# Nanobody substitutions at the surface of a RelE/ParE family toxin

The target is a RelE/ParE family toxin from a type II toxin-antitoxin system of Pseudomonadota. The site is largely helical, with a hydrophobic patch bordered by charged residues. All structures here are computed models, and every binding outcome is a prediction drawn from them, not a measurement.

Target sequence: MTVFVTKEFARFAHKFRLSADRLLRAAAEVMDGRYDADLGGGVFKQRVAREGGGKSGGFRTIVVFRAGDHSFFVHGFAKSDKANVSAKELKALRQLANVLLGFSDVELRTAQGAGELVEVVRNDEEQDG

Starting nanobody, 125 residues: QVQLVESGGGSVQAGGSLRLSCAASGQTDDILAMGWFRQAPGKEREGVAALIKIASFAYYADSVKGRFTVSLDNAKNTVYLQMNSLKPEDTALYYCAATEHASSRQLNEREWDYWGQGTQVTVSA

Predicted complex (target, then binder):
Amino acid sequence: MTVFVTKEFARFAHKFRLSADRLLRAAAEVMDGRYDADLGGGVFKQRVAREGGGKSGGFRTIVVFRAGDHSFFVHGFAKSDKANVSAKELKALRQLANVLLGFSDVELRTAQGAGELVEVVRNDEEQDG
Amino acid sequence: QVQLVESGGGSVQAGGSLRLSCAASGQTDDILAMGWFRQAPGKEREGVAALIKIASFAYYADSVKGRFTVSLDNAKNTVYLQMNSLKPEDTALYYCAATEHASSRQLNEREWDYWGQGTQVTVSA
């Protein structure tokens, strides 16, 4: 399984300190059929718990997935900022899913080289630390 | 309902840079993606770059990747095309486009709803 984030989601994850381990775990859960909501068209809502044990709530993330394929984190928001994605947002996210799930391997590598997709990799030093 | 106005075209020597702008106005609330197409003399119009607004996700034609960058200022509904390392083959009339829907390949012109009048880019050898 290969997990990607879009460049905008990478900024969100950095801002809120969402670790690679948490993102990989959340993606694996979606692959196993465990998610907050199936939004259709390969689009899933998935919760990611906050690191550090504070009293703030978790985050909602939008994961694009198809069985036997890659996973893509494309959108994220804090529960305090909004309750859910709007119908208009969902339409746009389904269209993005069509693009991402239609990529050939060459197109996927091209998007990585352009910095539009970043692979999430487990850092063994973070796990040991 | 939606008007698109391009600017920034002009003439440069090969290796030079230009930045195109396209401002969208009117009923822009339903626009899902904005992008750039181009048409060289005697050729069909081809997609250059597009950006899906919800995730700021950009993608490019093979011929321009690594050299061109599309970006969006959401507050102004303005899409930009930064063109670096320009080649004579990039000479074309560049069109801004916008769509209220998307396909698996945002660079198919038949799926774009709104079009600008175009701005000329000329790259001399």
């Amino acid at each position: 399984m290969t997990v990607f984030v879009t460049k905008e989601f990478a900024r969100f994850a950095h801002k809120f300190r969402l670790s690679a381990d948490r993102l990989l775990r959340a993606a694996a859960e979606v692959m196993d059929g465990r998610y907050d909501a199936d939004l259709g068209g390969g689009v899933f809502k998935q919760r990611v718990a906050r690191e550090g044990g504070g009293k703030s709530g978790g985050f909602r993330t939008i994961v694009v997935f198809r069985a036997g394929d890659h996973s893509f984190f494309v959108h994220g928001f804090a529960k305090s900022d909004k309750a859910n994605v709007s119908a208009k947002e969902l339409k746009a996210l389904r269209q993005l899913a069509n693009v991402l799930l239609g990529f050939s391997d060459v197109e996927l590598r091209t998007a990585q080289g352009a910095g539009e997709l970043v692979e999430v990799v487990r850092n063994d030093e973070e796990q040991d630390g | 309902q939606v008007q698109l106005v391009e600017s920034g075209g002009g003439s440069v020597q090969a290796g030079g840079s230009l930045r195109l702008s396209c401002a969208a106005s009117g009923q822009t609330d339903d626009i899902l993606a904005m992008g750039w197409f181009r048409q060289a003399p005697g050729k069909e119009r081809e997609g250059v770059a597009a950006l899906i607004k919800i995730a700021s996700f950009a993608y490019y034609a093979d011929s321009v990747k690594g050299r061109f960058t599309v970006s969006l200022d959401n507050a102004k509904n303005t899409v930009y095309l930064q063109m670096n390392s320009l080649k004579p083959e990039d000479t074309a009339l560049y069109y801004c486009a916008a769509t209220e829907h998307a396909s698996s390949r945002q660079l198919n012109e038949r799926e774009w709803d709104y079009w600008g009048q175009g701005t000329q880019v000329t790259v001399s050898a």

Numbering runs sequentially along each chain and follows no antibody scheme. Substituted residues belong to the nanobody, and the partners they touch belong to the toxin. Each variant is built on the best design so far and compared with it.

## F57L, H101R and N108S

F57 in CDR2 lies against the toxin's L96, L100, F103, E116 and L117. In CDR3, H101 grazes Q95 and N108 has no steady partner. Predicted binding is weaker, and the starting design stays. The variant has no reliable modelled placement; leucine may cover the hydrophobic patch less well than the ring.

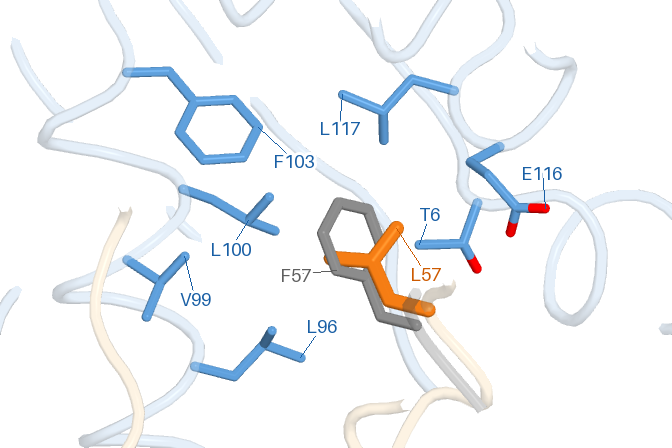
F57L beside toxin L96, L100, F103 and L117, with the old side chain gray, the new one orange and toxin residues blue. These views use one predicted model apiece and draw its polar contacts as dashes; the text follows the consensus of the predictions, so the two can differ.

## I54L, S56G and H101R

In CDR2, I54 touches the toxin's E89, A92 and L93, and S56 hydrogen-bonds to E8; H101 is marginal. Predicted binding is much weaker, and the set is discarded. No dependable complex emerges, though losing the serine hydroxyl and loosening the loop could contribute.

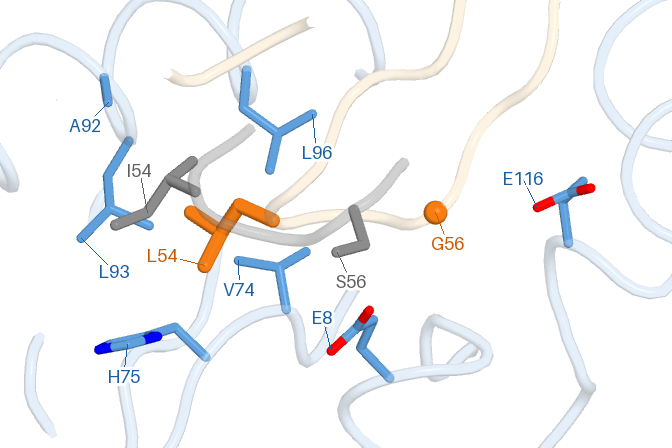
I54L and S56G near toxin E8, A92 and L93.

## A55F, A102V and R105H

A55 in CDR2 scarcely reaches the toxin's E8, V74 and L96. In CDR3, A102 contacts Q95 and bonds to it through the backbone, while R105 forms a salt bridge with E107. The combination gives much weaker predicted binding and is dropped. Its placement is uncertain, and no single substitution can be blamed.

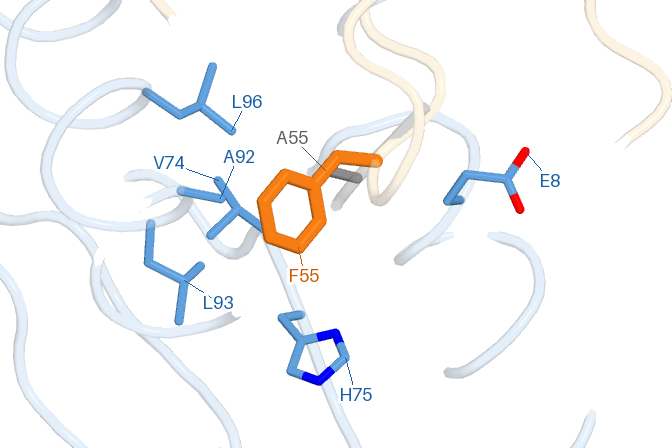
A55F among toxin V74, H75, L93 and L96.

## D29E, D30W and A58Y

In CDR1, D29 makes a backbone hydrogen bond to the toxin's K88, which D30 brushes. A58 in CDR2 rests against E116 and bonds to it through the backbone. Predicted binding is again much weaker, so nothing is kept. The model offers no trustworthy complex, but tyrosine might crowd the close approach to E116.

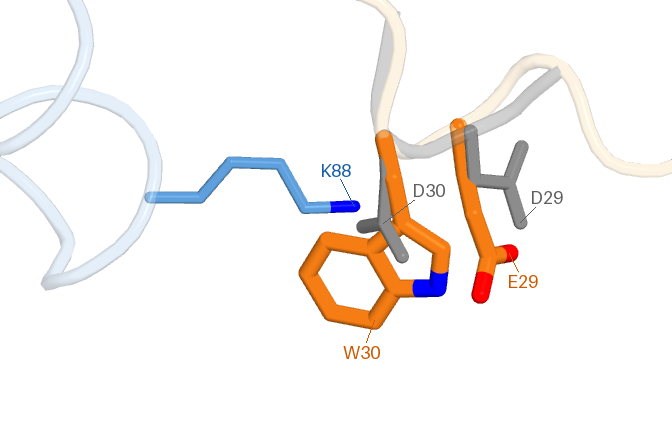
D30W and D29E near toxin K88, with the variant laid onto the earlier design's pose.

## L32Q, I54N and A58K

L32 in CDR1 touches the toxin's K91, A92 and Q95, I54 meets the same helix, and A58 adjoins E116. This variant is set aside, with much weaker predicted binding. It docks without confidence, perhaps because two hydrophobic contacts turn polar while position 58 grows.

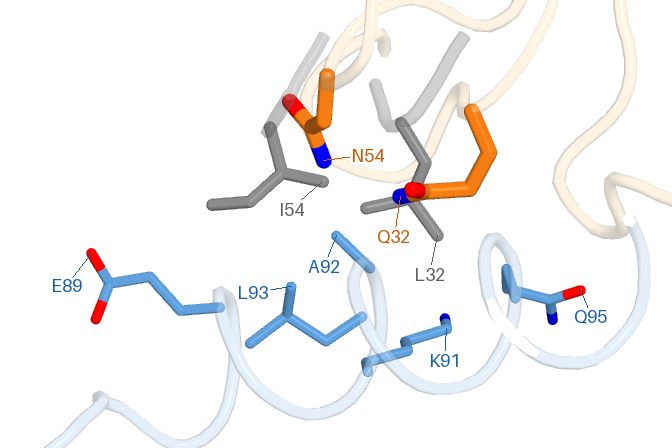
I54N and L32Q along toxin E89, K91, A92, L93 and Q95.

## A55F

Here the only change is to A55, which barely reaches the toxin's E8, V74 and L96. Predicted binding is much stronger, and this becomes the best design so far. F55 nestles against H75, A92 and L93, apparently filling space that alanine leaves empty. Neighbouring contacts shift, with nanobody I54 trading L93 for K88. The earlier result with A55F evidently depends on its companion substitutions.

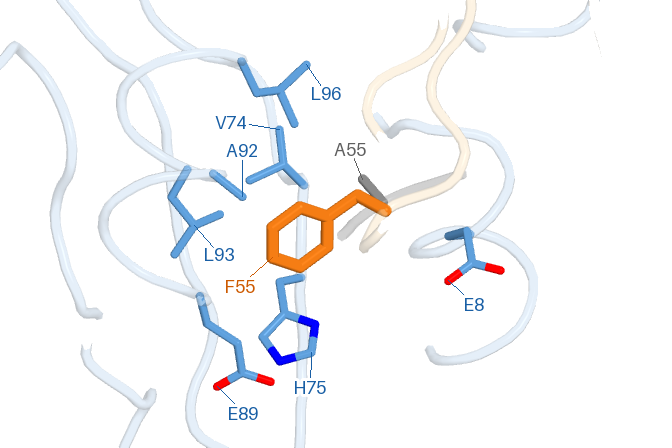
A55F beside toxin H75, A92, L93 and L96.

## L32Y, A58G and A102V

L32 now touches the toxin's K91 and A92, A58 adjoins E116, and A102 meets R94 and Q95. Stronger predicted binding carries all three substitutions forward. Y32 extends to K88, G58 retains the backbone bond to E116, and V102 contacts K91 and R94. An aromatic ring suits the aliphatic stems of lysines, which may help, although its share is not isolated.

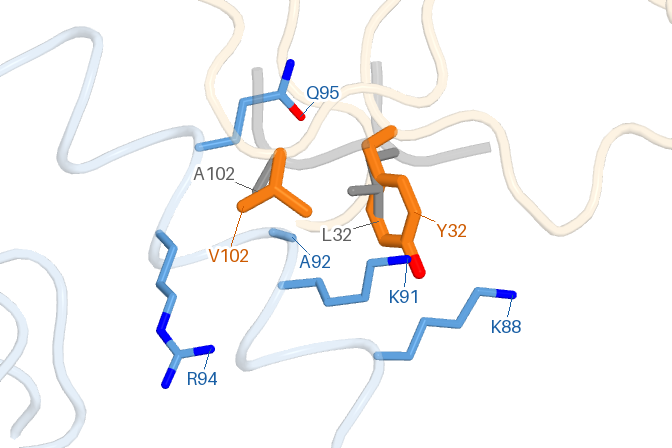
L32Y and A102V against toxin K88, K91, A92 and R94.

## G58H, Y59P and V102L

G58 bonds to the toxin's E116, Y59 in CDR2 covers V99 and F103, and V102 meets K91 and R94. Predicted binding is much weaker, and the variant is left behind. No reliable arrangement is found; histidine followed by proline may distort the backbone facing E116.

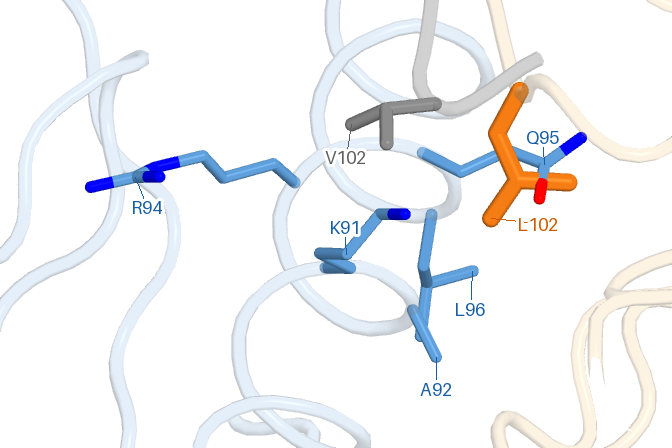
V102L near toxin K91, R94 and Q95, with the variant laid onto the earlier design's pose.

## I54Y, H101D and R105H

I54 touches the toxin's K88 and A92, and H101 grazes Q95. R105 lies along N98 and V99 and bonds to the backbone of G102. Together the substitutions make predicted binding stronger, and all are adopted.

Y54 adds E89, while D101 remains marginal. H105 keeps the G102 bond, contacts V99, G102 and F103, and hydrogen-bonds to E107. Nanobody S56 and E100 gain backbone bonds to K7 and Q95, respectively. The benefit may be spread across this wider network.

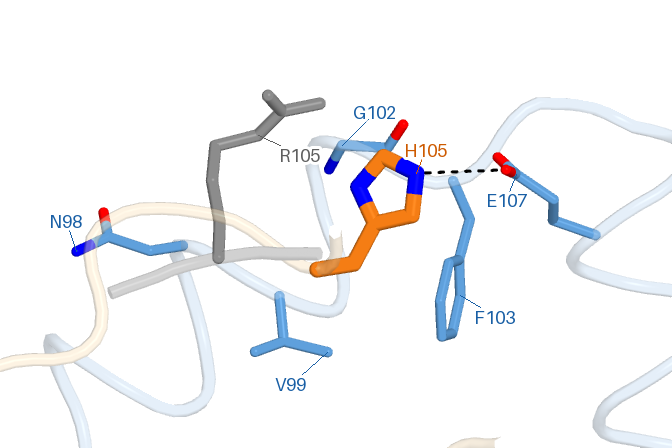
R105H beside toxin V99, G102, F103 and E107.

## F55L, S103G and S104M

F55 sits against the toxin's H75, A92, L93 and L96. In CDR3, S103 skims N98, and S104 skims N98 and V99. Much weaker predicted binding rules the set out. The complex is poorly defined; leucine may fill the ring's space incompletely, though the CDR3 changes could also matter.

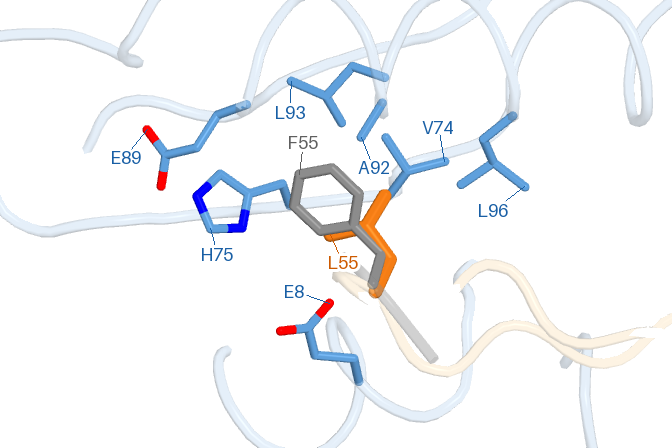
F55L among toxin H75, A92, L93 and L96.

## K53L, Q106E and L107I

Neither K53 in CDR2 nor Q106 and L107 in CDR3 touch the toxin consistently. Predicted binding is stronger, giving a new best design so far. The replacements also lack steady partners. Nanobody Y54 gains a hydrogen bond to E89, while framework Y60 loses one to E116. These contacts do not clearly explain the gain.

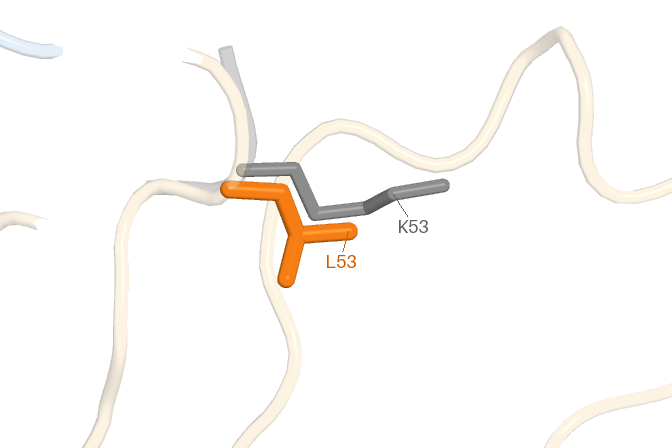
K53L, with no toxin residue close enough to be drawn.

## G58E

G58 holds the toxin's E116 through a backbone hydrogen bond. With glutamate here, predicted binding is much weaker, so glycine stays. The variant has no convincing placement. Charge repulsion is possible, but tyrosine, lysine and histidine here also accompany large losses, making limited room the more general inference.

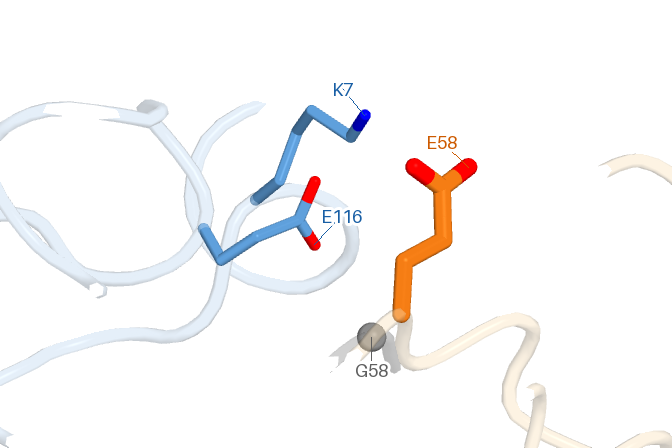
G58E near toxin K7 and E116.

## I52E

I52 in CDR2 rests against the toxin's L96. This single substitution leaves predicted binding much weaker and is rejected. E52 only grazes A92, and nanobody Y54 and E100 lose their bonds to E89 and Q95. A carboxylate is probably costly to bury beside leucine.

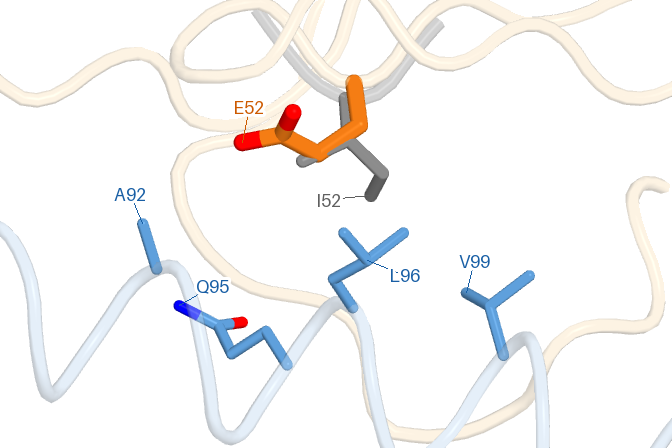
I52E near toxin A92, L96 and V99.

## D29F, S56D and F57Y

D29 now only brushes the toxin's K88, and S56 bonds to K7 through the backbone. F57 spans T6, L96, L100, F103, E116 and L117. Predicted binding is much weaker, and none is retained. F29 engages K88 and D56 keeps its bond, but both Y57 and nanobody Y59 lose F103. The added hydroxyl may suit this patch poorly, or aspartate may be unwelcome near the toxin's acidic residues.

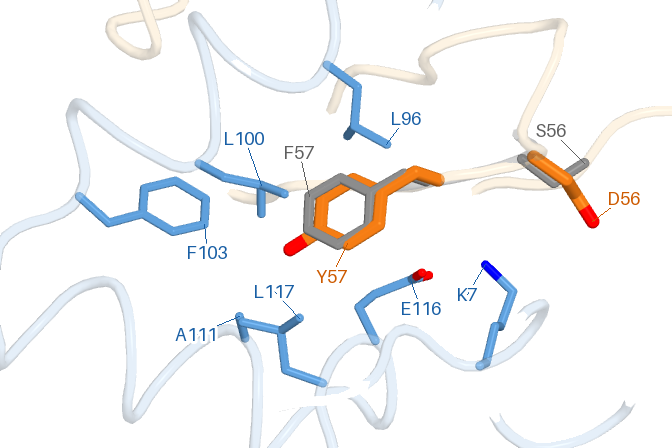
F57Y and S56D near toxin K7, L100, F103 and E116.

## S103T, W112F and D113A

S103 skims the toxin's N98, while W112 and D113 in CDR3 have no regular partners. Predicted binding is essentially unchanged, and the best design so far stands. T103 still only skims N98 and the other two remain uninvolved, consistent with peripheral positions.

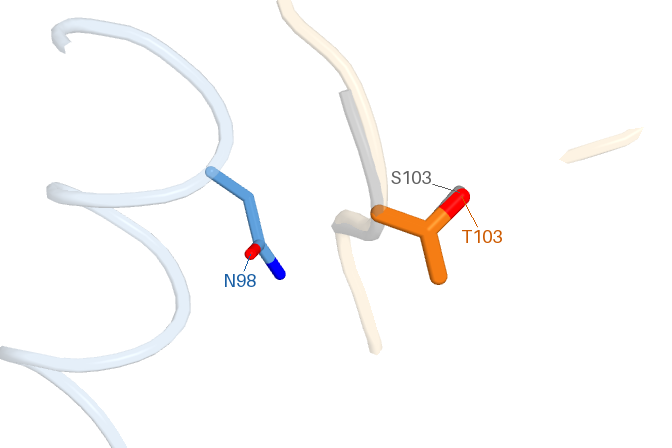
S103T beside toxin N98.

## Y32N, F55Q and S103N

Y32 covers the toxin's K88, K91, A92 and Q95, F55 lies against H75, A92, L93 and L96, and S103 skims N98. The variant shows weaker predicted binding and is not kept. N32 retains only Q95, and N103 stays marginal. Q55 hydrogen-bonds to E8, H75 and the V74 backbone, but these bonds seemingly fail to compensate for two lost aromatic surfaces.

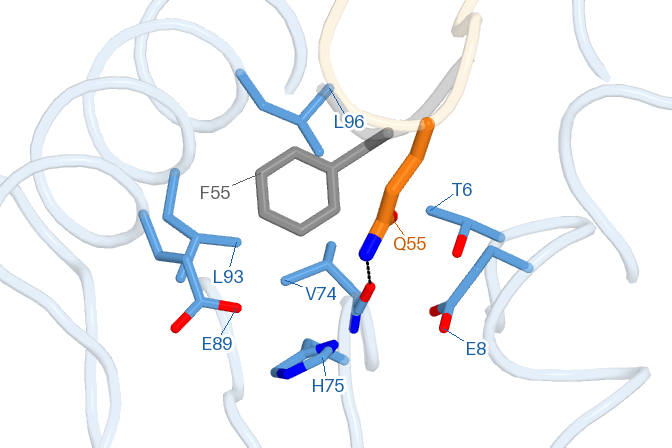
F55Q near toxin E8, V74, H75 and L93.

## Y32L, F57L and V102A

Y32 lies along the toxin's helix from K88 to Q95, F57 spans the hydrophobic patch, and V102 touches Q95 and makes backbone bonds to Q95 and N98. Predicted binding is much weaker, so all three residues stay. L32 loses K88 and A92, L57 loses F103, E116 and L117, and A102 loses both bonds. Reduced coverage is the likely cause.

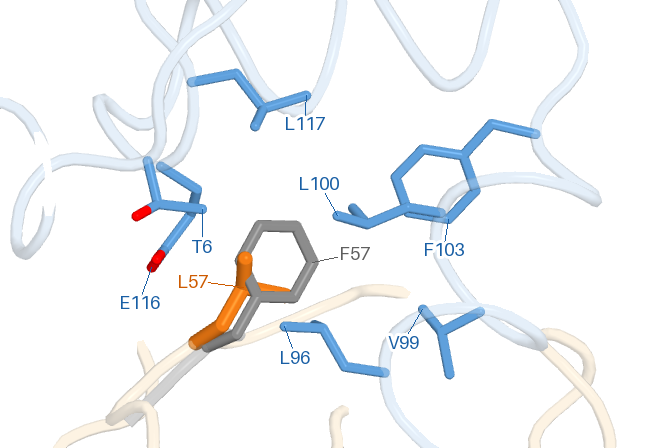
F57L among toxin L96, L100, F103, E116 and L117.

## I52L, Y59V and H105P

I52 touches the toxin's L96, and Y59 covers V99 and F103. H105 lies over V99, G102 and F103, bonding to G102 and E107. Predicted binding holds about level, and the variant is not adopted. L52 adds V99, which V59 now hardly reaches, while P105 keeps the surface contacts without the hydrogen bonds. Gains and losses may cancel.

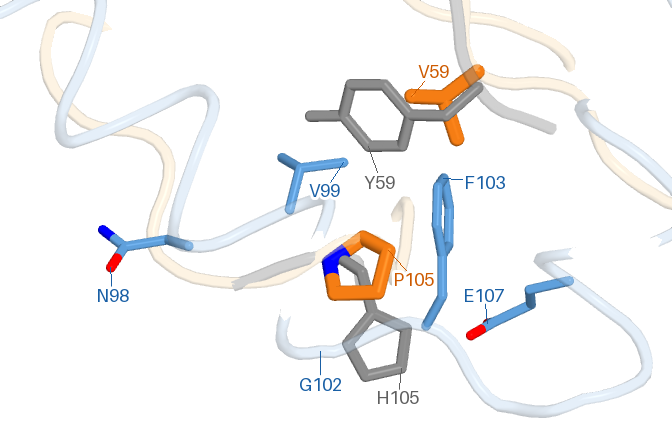
H105P and Y59V near toxin V99, G102, F103 and E107.

## The resulting design

The best design overall is the variant that introduces K53L, Q106E and L107I, inheriting A55F, L32Y, A58G, A102V, I54Y, H101D and R105H. Its modelled interface is confident, and its predicted binding is much stronger than that of the starting nanobody.

Final sequence: QVQLVESGGGSVQAGGSLRLSCAASGQTDDIYAMGWFRQAPGKEREGVAALILYFSFGYYADSVKGRFTVSLDNAKNTVYLQMNSLKPEDTALYYCAATEDVSSHEINEREWDYWGQGTQVTVSA

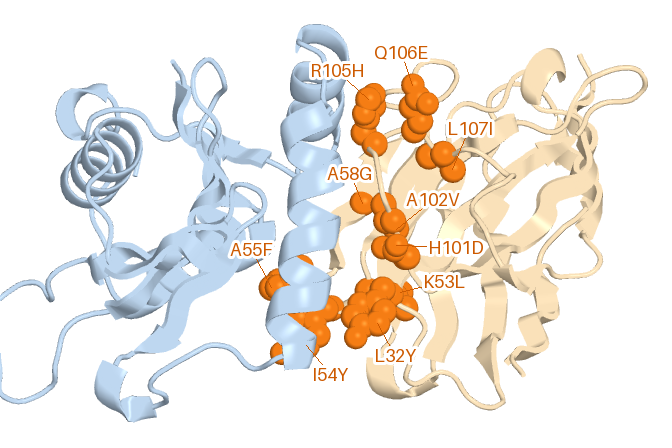
The whole final complex, with the toxin pale blue, the nanobody pale orange and side chains that differ from the start as orange spheres.

## What this target wants from a binder

The predictions favor an interface centred on CDR2. Phenylalanine at nanobody position 55, against the toxin's H75, A92, L93 and L96, is the clearest single gain. They also favor an aliphatic residue at 52 beside L96, phenylalanine at 57 over L96, L100, F103 and L117, and glycine or alanine at 58 for the backbone bond to E116.

Around this core, the favored design places tyrosines at 32 and 54 along the toxin's K88 to Q95 stretch, valine at 102 by Q95, and histidine at 105 by F103 and E107. These choices are supported only in combination, and positions 59 and 105 appear to allow alternatives.

The predictions argue against negative charge at 52, large side chains at 58, and smaller or more polar replacements for the rings at 32, 55 and 57, even when those bring new hydrogen bonds.